# Designing a minibinder against ribosomal protein bS20

Our target is small ribosomal subunit protein bS20 from Planctomycetota.

Target sequence: MPNSKSAEKRVRQNKKQNAVNNHRKRLIKEGTRQFMNAVLEGDVVKAELQLRSATAILDRVAGKRTIHPNTAARRKSLLARKLNALRSPTANVVVTKPGKSKAKASKTA

Starting binder: SPPRTPGERAEREARDAEELEDILDTRREQTEFISALRARMARGEGDSEALERLLAQQIQTAQEASVDYLRWVARMRRRA

Backbone model:
Amino acid sequence: MPNSKSAEKRVRQNKKQNAVNNHRKRLIKEGTRQFMNAVLEGDVVKAELQLRSATAILDRVAGKRTIHPNTAARRKSLLARKLNALRSPTANVVVTKPGKSKAKASKTA
Amino acid sequence: SPPRTPGERAEREARDAEELEDILDTRREQTEFISALRARMARGEGDSEALERLLAQQIQTAQEASVDYLRWVARMRRRA
């Protein structure tokens, strides 16, 4: 087991790498927060811009291996779902395909 | 299957810890968002129908995150 100055150097390098990773994770949280604030305000245009910004941060941080690519994909999906809900999900998606086969709900005939 | 070397074990543990951190961060963010949304609705601000629709979807999303946590715990128990 190493118990020398080399072991102490490794501990300092690990702390430095952890600090970089934590900073990158804070960038993700700040970008996510800005997006969520725009959604709470009901500002679709701002929310779309903030989604692009948060997505870019997630992709960049995943490229640096601070987070797994699957984590980035999952977080991007959750953000996109919030924006879609804000935009008019009823008009955007015909949600009436539940598999009940009760097509009488349509009065177009 | 379990990892065979100390390096592979350490990498697997790091991935498991990162997955847990993501699950917990997601739940926290959703809880905070739902709380903020409810506070806004209680003040009567914004388009009430849009906010109610958003709230319903966010509650569903939060339930999905809770299932992810339980699945993570179950996976860890199988390895223990």
């Amino acid at each position: 087991m190493p118990n020398s100055k080399s072991a102490e150097k490794r501990v300092r390098q690990n702390k430095k790498q952890n600090a970089v990773n934590n900073h990158r994770k804070r960038l993700i949280k700040e970008g996510t927060r800005q997006f969520m604030n725009a959604v709470l305000e009901g500002d679709v245009v701002k929310a779309e811009l903030q989604l692009r910004s948060a997505t870019a941060i997630l992709d960049r941080v995943a490229g640096k291996r601070t987070i797994h690519p699957n984590t980035a994909a999952r977080r991007k999906s959750l953000l996109a779902r919030k924006l879609n809900a804000l935009r008019s999900p009823t008009a955007n998606v015909v949600v009436t395909k539940p598999g009940k086969s009760k097509a009488k709900a349509s009065k177009t005939a | 299957s379990p990892p065979r070397t100390p390096g592979e074990r350490a990498e697997r543990e790091a991935r498991d810890a990162e997955e847990l951190e993501d699950i917990l961060d997601t739940r926290r963010e959703q809880t905070e968002f739902i709380s903020a949304l409810r506070a806004r609705m209680a003040r009567g601000e914004g388009d009430s129908e849009a906010l109610e629709r958003l709230l319903a979807q966010q509650i569903q999303t939060a339930q999905e995150a809770s299932v992810d946590y339980l699945r993570w715990v179950a996976r860890m128990r199988r390895r223990a």

All the structures and binding effects we discuss are computed rather than measured, and may be mistaken.

## Mutant 1

We begin with E18→L and L37→V in the binder's first helix, and R53→H in its second. E18 touches target I67 and hydrogen-bonds to the H68 backbone, L37 rests on target L40, and R53 on target P89.

The variant shows poorer predicted binding. V37 and H53 keep those contacts, but L18 only grazes the target, so the lost hydrogen bond may be responsible. We keep the starting design.

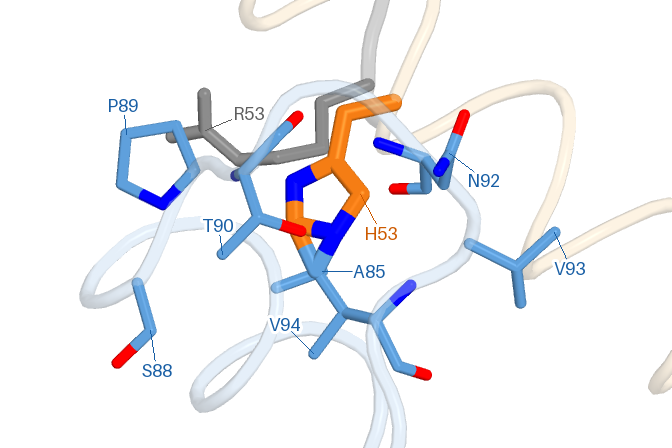
R53→H near target A85 and P89, with the old side chain gray, the new one orange and target residues blue. The close-ups each come from a single predicted structure, whose polar contacts are dashed; the text goes by what most predictions agree on, which may be fewer bonds.

## Mutant 2

Next come E21→D, D25→N and T26→N in the first helix, and Q57→F in the second. E21 pairs with target K25, and D25 with K29 and R75. T26 brushes target L78, and Q57 meets A85.

The predicted outcome is a loss of affinity. F57 spreads over target R81, K82 and A85, but neutral N25 loses its salt bridges and the binder shifts. Extra packing perhaps cannot repay the missing charge.

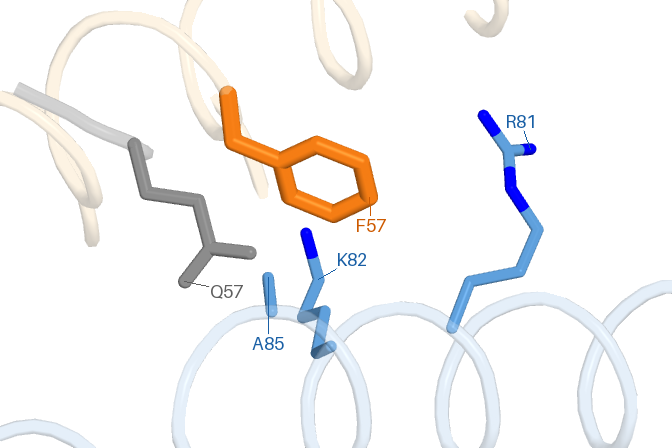
Q57→F beside target R81, K82 and A85.

## Mutant 3

Now we combine Q57→F with E18→T and R40→K. Binder R40, in the first helix, lies against target L40 and hydrogen-bonds to its backbone.

Relative to the starting design, the model seems to disfavor this complex. F57 packs as before, but T18 and K40 lose their backbone hydrogen bonds, plausibly loosening the first helix at widely separated points.

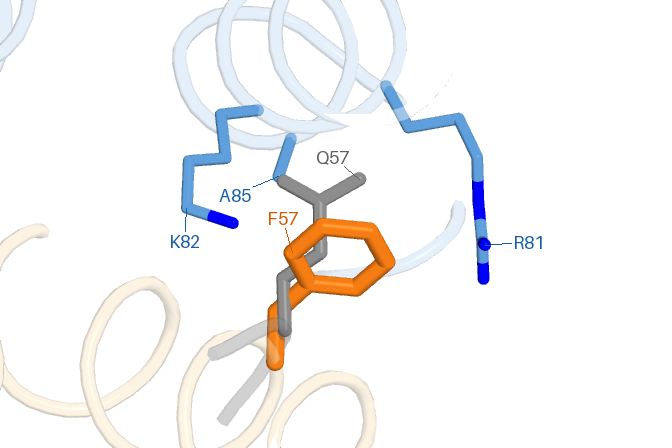
Q57→F by target R81, K82 and A85, with the old binder overlaid on the new pose.

## Mutant 4

Take Q30→V, L37→I and R53→Y. Q30, midway along the first helix, skims target L78 and K82, while L37 and R53 touch target L40 and P89, respectively.

After these replacements, predicted affinity is about the same. V30 loses contact, I37 stays on target L40, and Y53 covers A85 and P89. The exchanges appear tolerated, but we carry none forward.

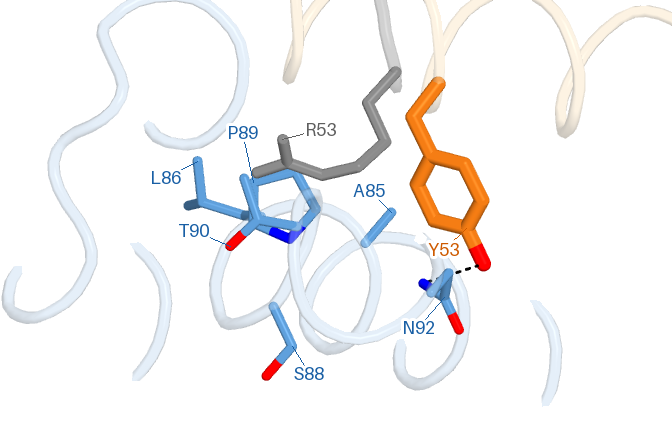
R53→Y near target A85 and P89.

## Mutant 5

Here we have A10→E, D22→S and A56→R. Neither alanine holds a lasting contact, whereas D22, in the first helix, touches target T71 and pairs with R75.

The variant shows essentially unchanged predicted binding. E10 and R56 stay clear of the target, and S22 hardly reaches it. That salt bridge may be dispensable because binder D25 also serves target R75. We keep the starting design.

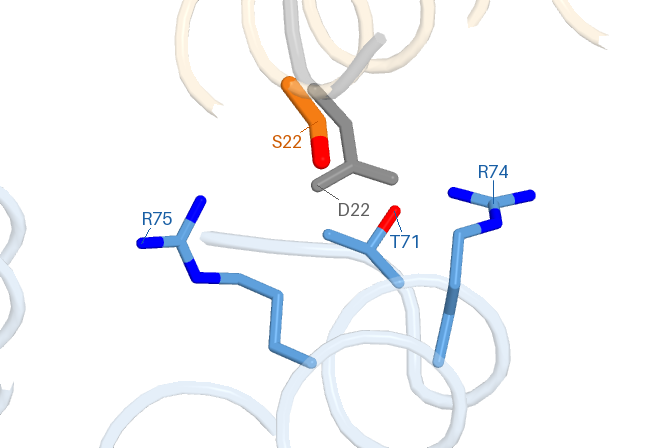
D22→S near target T71, R74 and R75.

## Mutant 6

Along the second helix, we make Q57→E, Q60→R and V73→Q. Of the old residues, only Q57 steadily touches the target, at A85.

The prediction is a gain of affinity. E57 forms a salt bridge with target R81, the likeliest reason, since R60 puts a like charge near that arginine and Q73 makes no contact. Binder L54 also settles on target V39. This becomes the best design so far, with all three replacements.

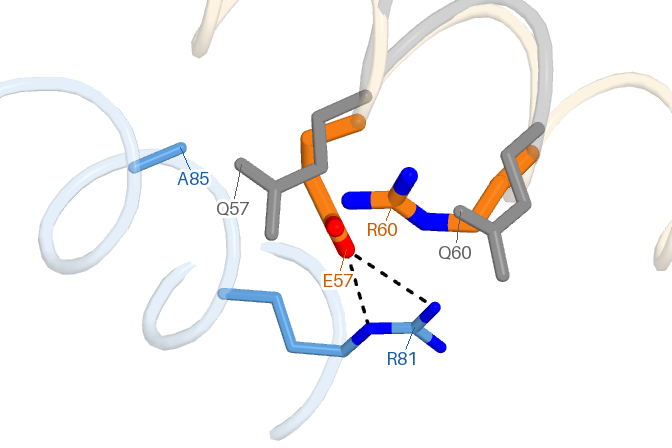
Q57→E and Q60→R near target R81 and A85.

## Mutant 7

From there, we try D25→W, L54→W and E64→Q. D25 pairs with target K29 and R75. In the second helix, L54 nestles against target V39, K82 and A85, and E64 pairs with R81.

Relative to the best design so far, these seem to disfavor the modelled complex. Both tryptophans find packing partners, but the binder moves and the salt bridges from positions 25, 57 and 64 disappear. Bulk looks a poor substitute for charge here.

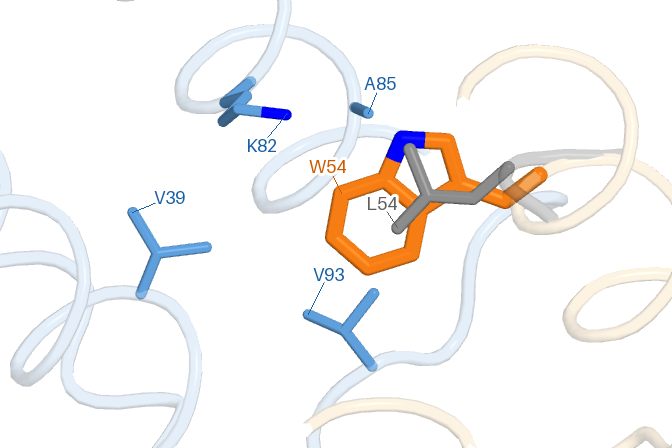
L54→W near target V39, K82 and A85, with the old binder overlaid on the new pose.

## Mutant 8

Consider R15→S, E19→L, L54→E and E57→M. Early in the first helix, R15 grazes target H68 and E19 has no steady partner. L54 sits against target V39, K82 and A85, and E57 pairs with R81.

After these replacements, expected affinity is lower. S15 and L19 make only glancing contacts. E54 loses the leucine's packing, probably because a carboxylate suits that nonpolar patch badly, and M57 cannot form a salt bridge.

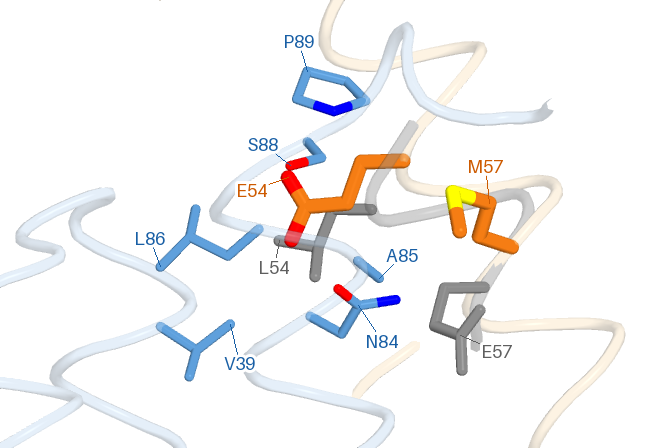
L54→E and E57→M near target V39, A85 and L86, with the old binder overlaid on the new pose.

## Mutant 9

We turn to F33→A, A36→W, R53→D and E57→Y. F33, in the first helix, contacts target M36, V39, L40 and K82, and A36 touches target L40. R53 now hydrogen-bonds to the backbone of target A85 and L86, while E57 pairs with R81.

The variant shows far poorer predicted binding. The model cannot place it reliably, so we have no new contacts to read. Removing the phenylalanine's broad hydrophobic surface is one suspect among several.

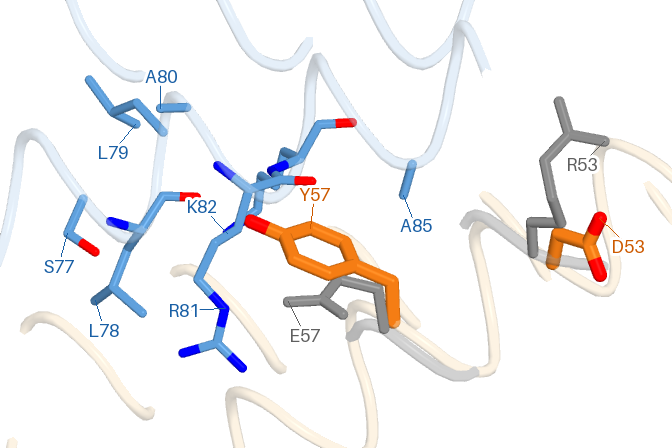
E57→Y and R53→D near target R81, K82 and A85, with the variant overlaid on the earlier design's pose.

## Mutant 10

Now come Q30→E, A36→K, R40→K and S48→P. Q30 hydrogen-bonds to target K82, A36 and R40 both meet target L40, and S48, in the second helix, has no steady contact.

The predicted outcome is a gain of affinity. E30 turns the hydrogen bond into a salt bridge, a plausible cause, though not an isolated one. Both lysines lie against target L40, and this time K40 keeps the backbone hydrogen bond. All four replacements enter the best design so far.

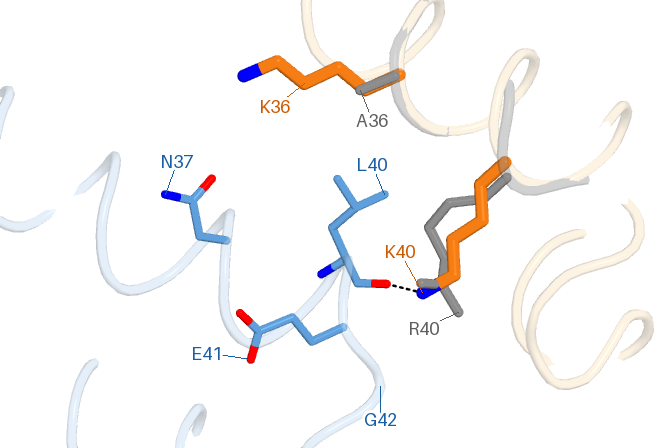
R40→K and A36→K near target N37, L40 and E41.

## Mutant 11

Next are T26→Q, K36→Q and T61→Y. T26 touches target R74, K36 touches target L40, and T61, in the second helix, touches target L78.

Against the best design so far, complex formation seems less favorable in the model. Q26 hydrogen-bonds to target R74 and Y61 to the R81 backbone, yet binder K40 and R53 lose their backbone hydrogen bonds. The large tyrosine may disturb how the helices sit.

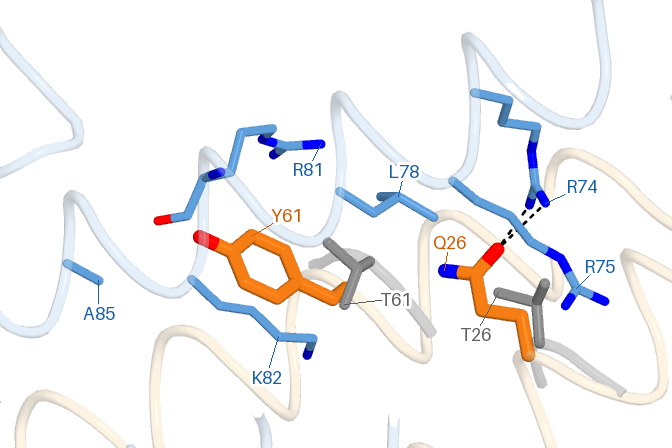
T61→Y and T26→Q near target R74, L78, R81 and K82.

## Mutant 12

We try R15→A, E18→S, K40→R and E64→D. R15 and E18 lightly touch the target loop around H68, K40 bonds to the backbone of target L40, and E64 pairs with R81.

After these replacements, predicted affinity is much lower. R40 and D64 preserve their interactions, while A15 and S18 let go of the loop. Those contacts were faint, so they hardly explain so large a drop.

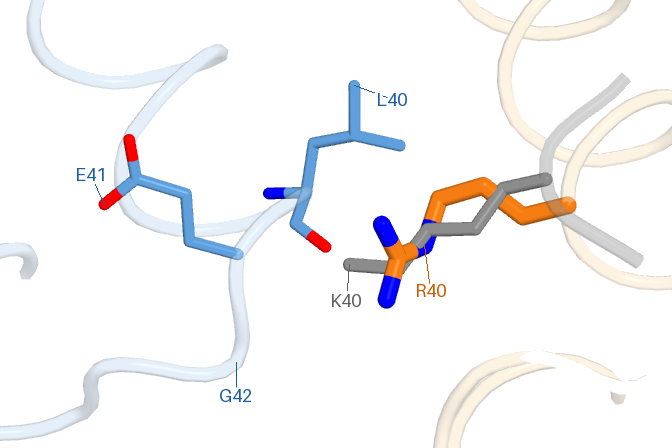
K40→R beside target L40, E41 and G42.

## Mutant 13

This mutant carries R15→F and E57→Y. R15 brushes target H68, and E57 touches A85 and pairs with R81.

The variant shows poorer predicted binding. F15 leans on target H68 and Y57 covers R81, K82 and A85, but the salt bridge goes, as do binder R53's backbone hydrogen bonds. A ring at 57 may unsettle its neighbor one turn away.

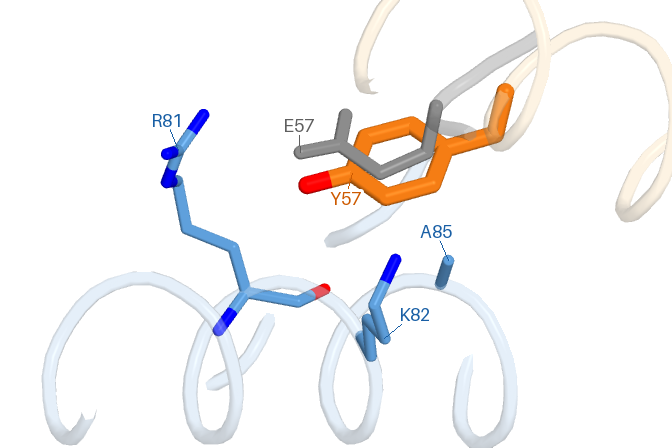
E57→Y beside target R81, K82 and A85.

## Mutant 14

Here we make D25→N, K40→L and R53→L. D25 pairs with target K29, K40 bonds to the backbone of target L40, and R53 to that of A85 and L86.

The prediction is a large loss of affinity. N25 only skims target R75. The leucines touch target L40 and P89, but their side chains cannot donate hydrogen bonds. Losing several polar anchors together probably explains the result.

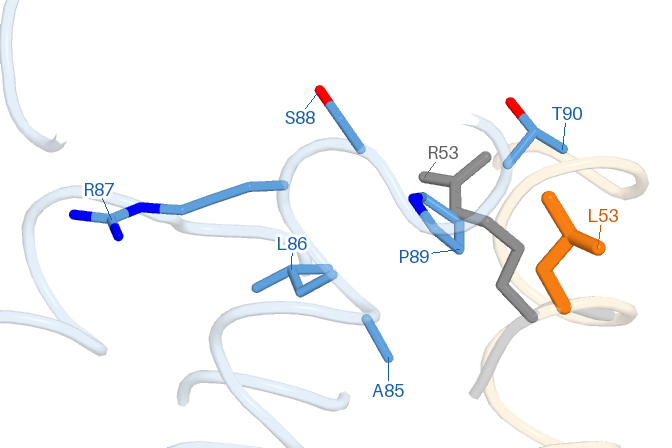
R53→L near target A85, L86 and P89.

## Mutant 15

In the second helix, we make Q58→A and R60→Q, restoring the original glutamine at 60. Q58 touches and hydrogen-bonds to target K82, while R60 sits near positively charged R81.

Relative to the best design so far, the pair seems to favor the modelled complex. Both new residues make little contact, but the like-charge pairing is gone, and binder F33 returns to target K82. Less repulsion and more room could each contribute. We carry both forward.

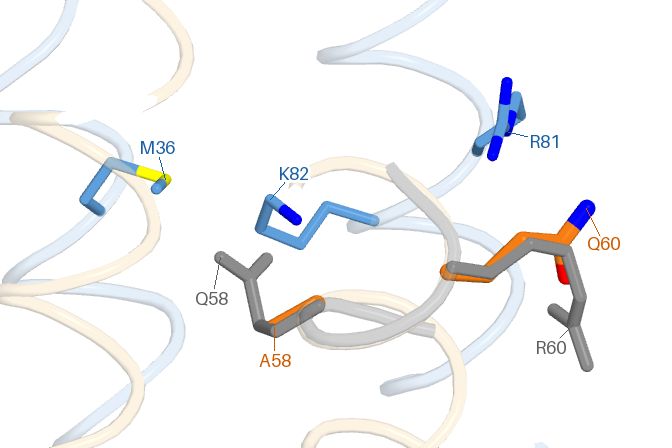
Q58→A and R60→Q near target M36, R81 and K82.

## Mutant 16

Now take D25→M, L54→K and E57→K. D25 pairs with target K29 and R75, L54 rests on V39, A85 and L86, and E57 pairs with R81 and K82.

After these replacements, expected affinity is far lower. M25 offers only packing, K54 trades hydrophobic contact for a hydrogen bond to the target V39 backbone, and K57 faces R81. Adding positive charge against this basic surface is likely costly.

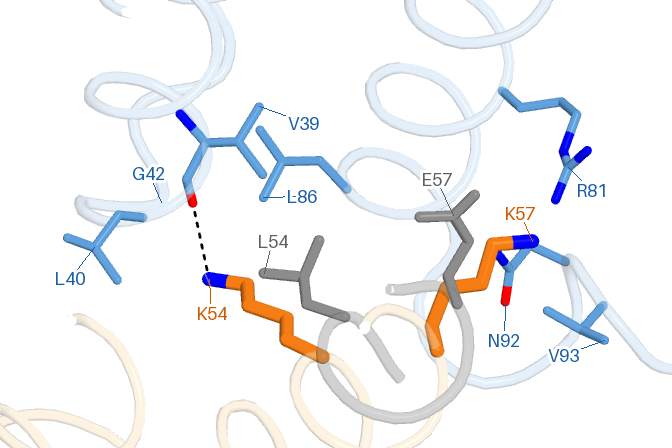
L54→K and E57→K near target V39, R81 and L86.

## Mutant 17

We make T26→V, K36→A and E57→Q. T26 hydrogen-bonds to target R74, K36 touches target L40, and E57 pairs with R81 and K82.

The variant shows roughly unchanged predicted binding, so we do not adopt it. V26 meets target R75 and L78, A36 keeps its contact, and Q57 rests on R81 without a salt bridge. Either that charge matters less here than mutant 6 suggested, or the valine's packing compensates.

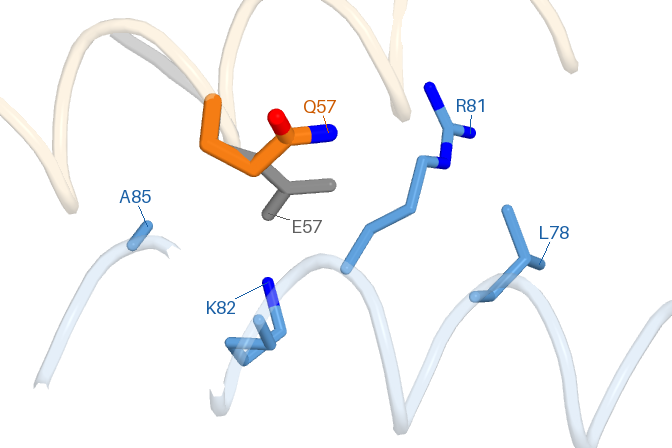
E57→Q near target L78, R81, K82 and A85.

## What this target wants

Our best design overall is mutant 15, predicted with a confident interface and far better binding than the start. It carries Q30→E, A36→K, R40→K, S48→P, Q57→E, Q58→A and V73→Q.

Final binder: SPPRTPGERAEREARDAEELEDILDTRREETEFISKLRAKMARGEGDPEALERLLAEAIQTAQEASVDYLRWQARMRRRA

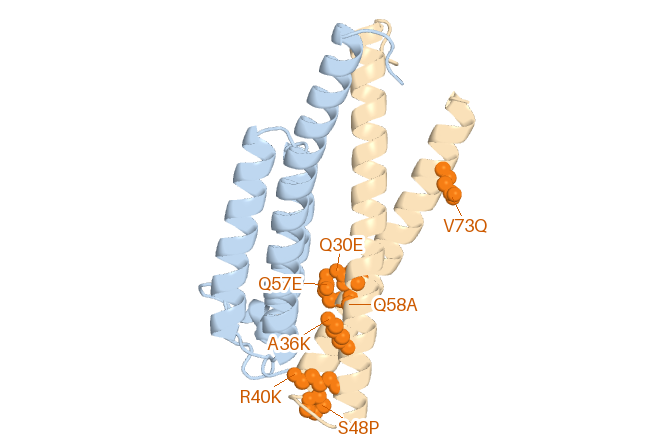
The final complex, with the target pale blue, the binder pale orange and side chains differing from the start as orange spheres.

Because replacements always came in groups, our lessons are inferences. The predictions favor acids facing the target's basic helices: binder D25 against K29 and R75, E30 against K82, and E57 and E64 against R81. Not every acid seems essential, since serine at 22 and glutamine at 57 are tolerated.

They also favor hydrophobic F33, L37 and L54 on the patch formed by target M36, V39, L40, A85 and L86. At the edges, they prefer long polar side chains that reach the target's backbone: binder E18 to H68, K40 to L40, and R53 to A85 and L86. Alanine suffices at 58.

The predictions argue against positive charge near target R81, aromatic rings at binder 57, charge or extra bulk at 54, and giving up the acids at 18 and 25.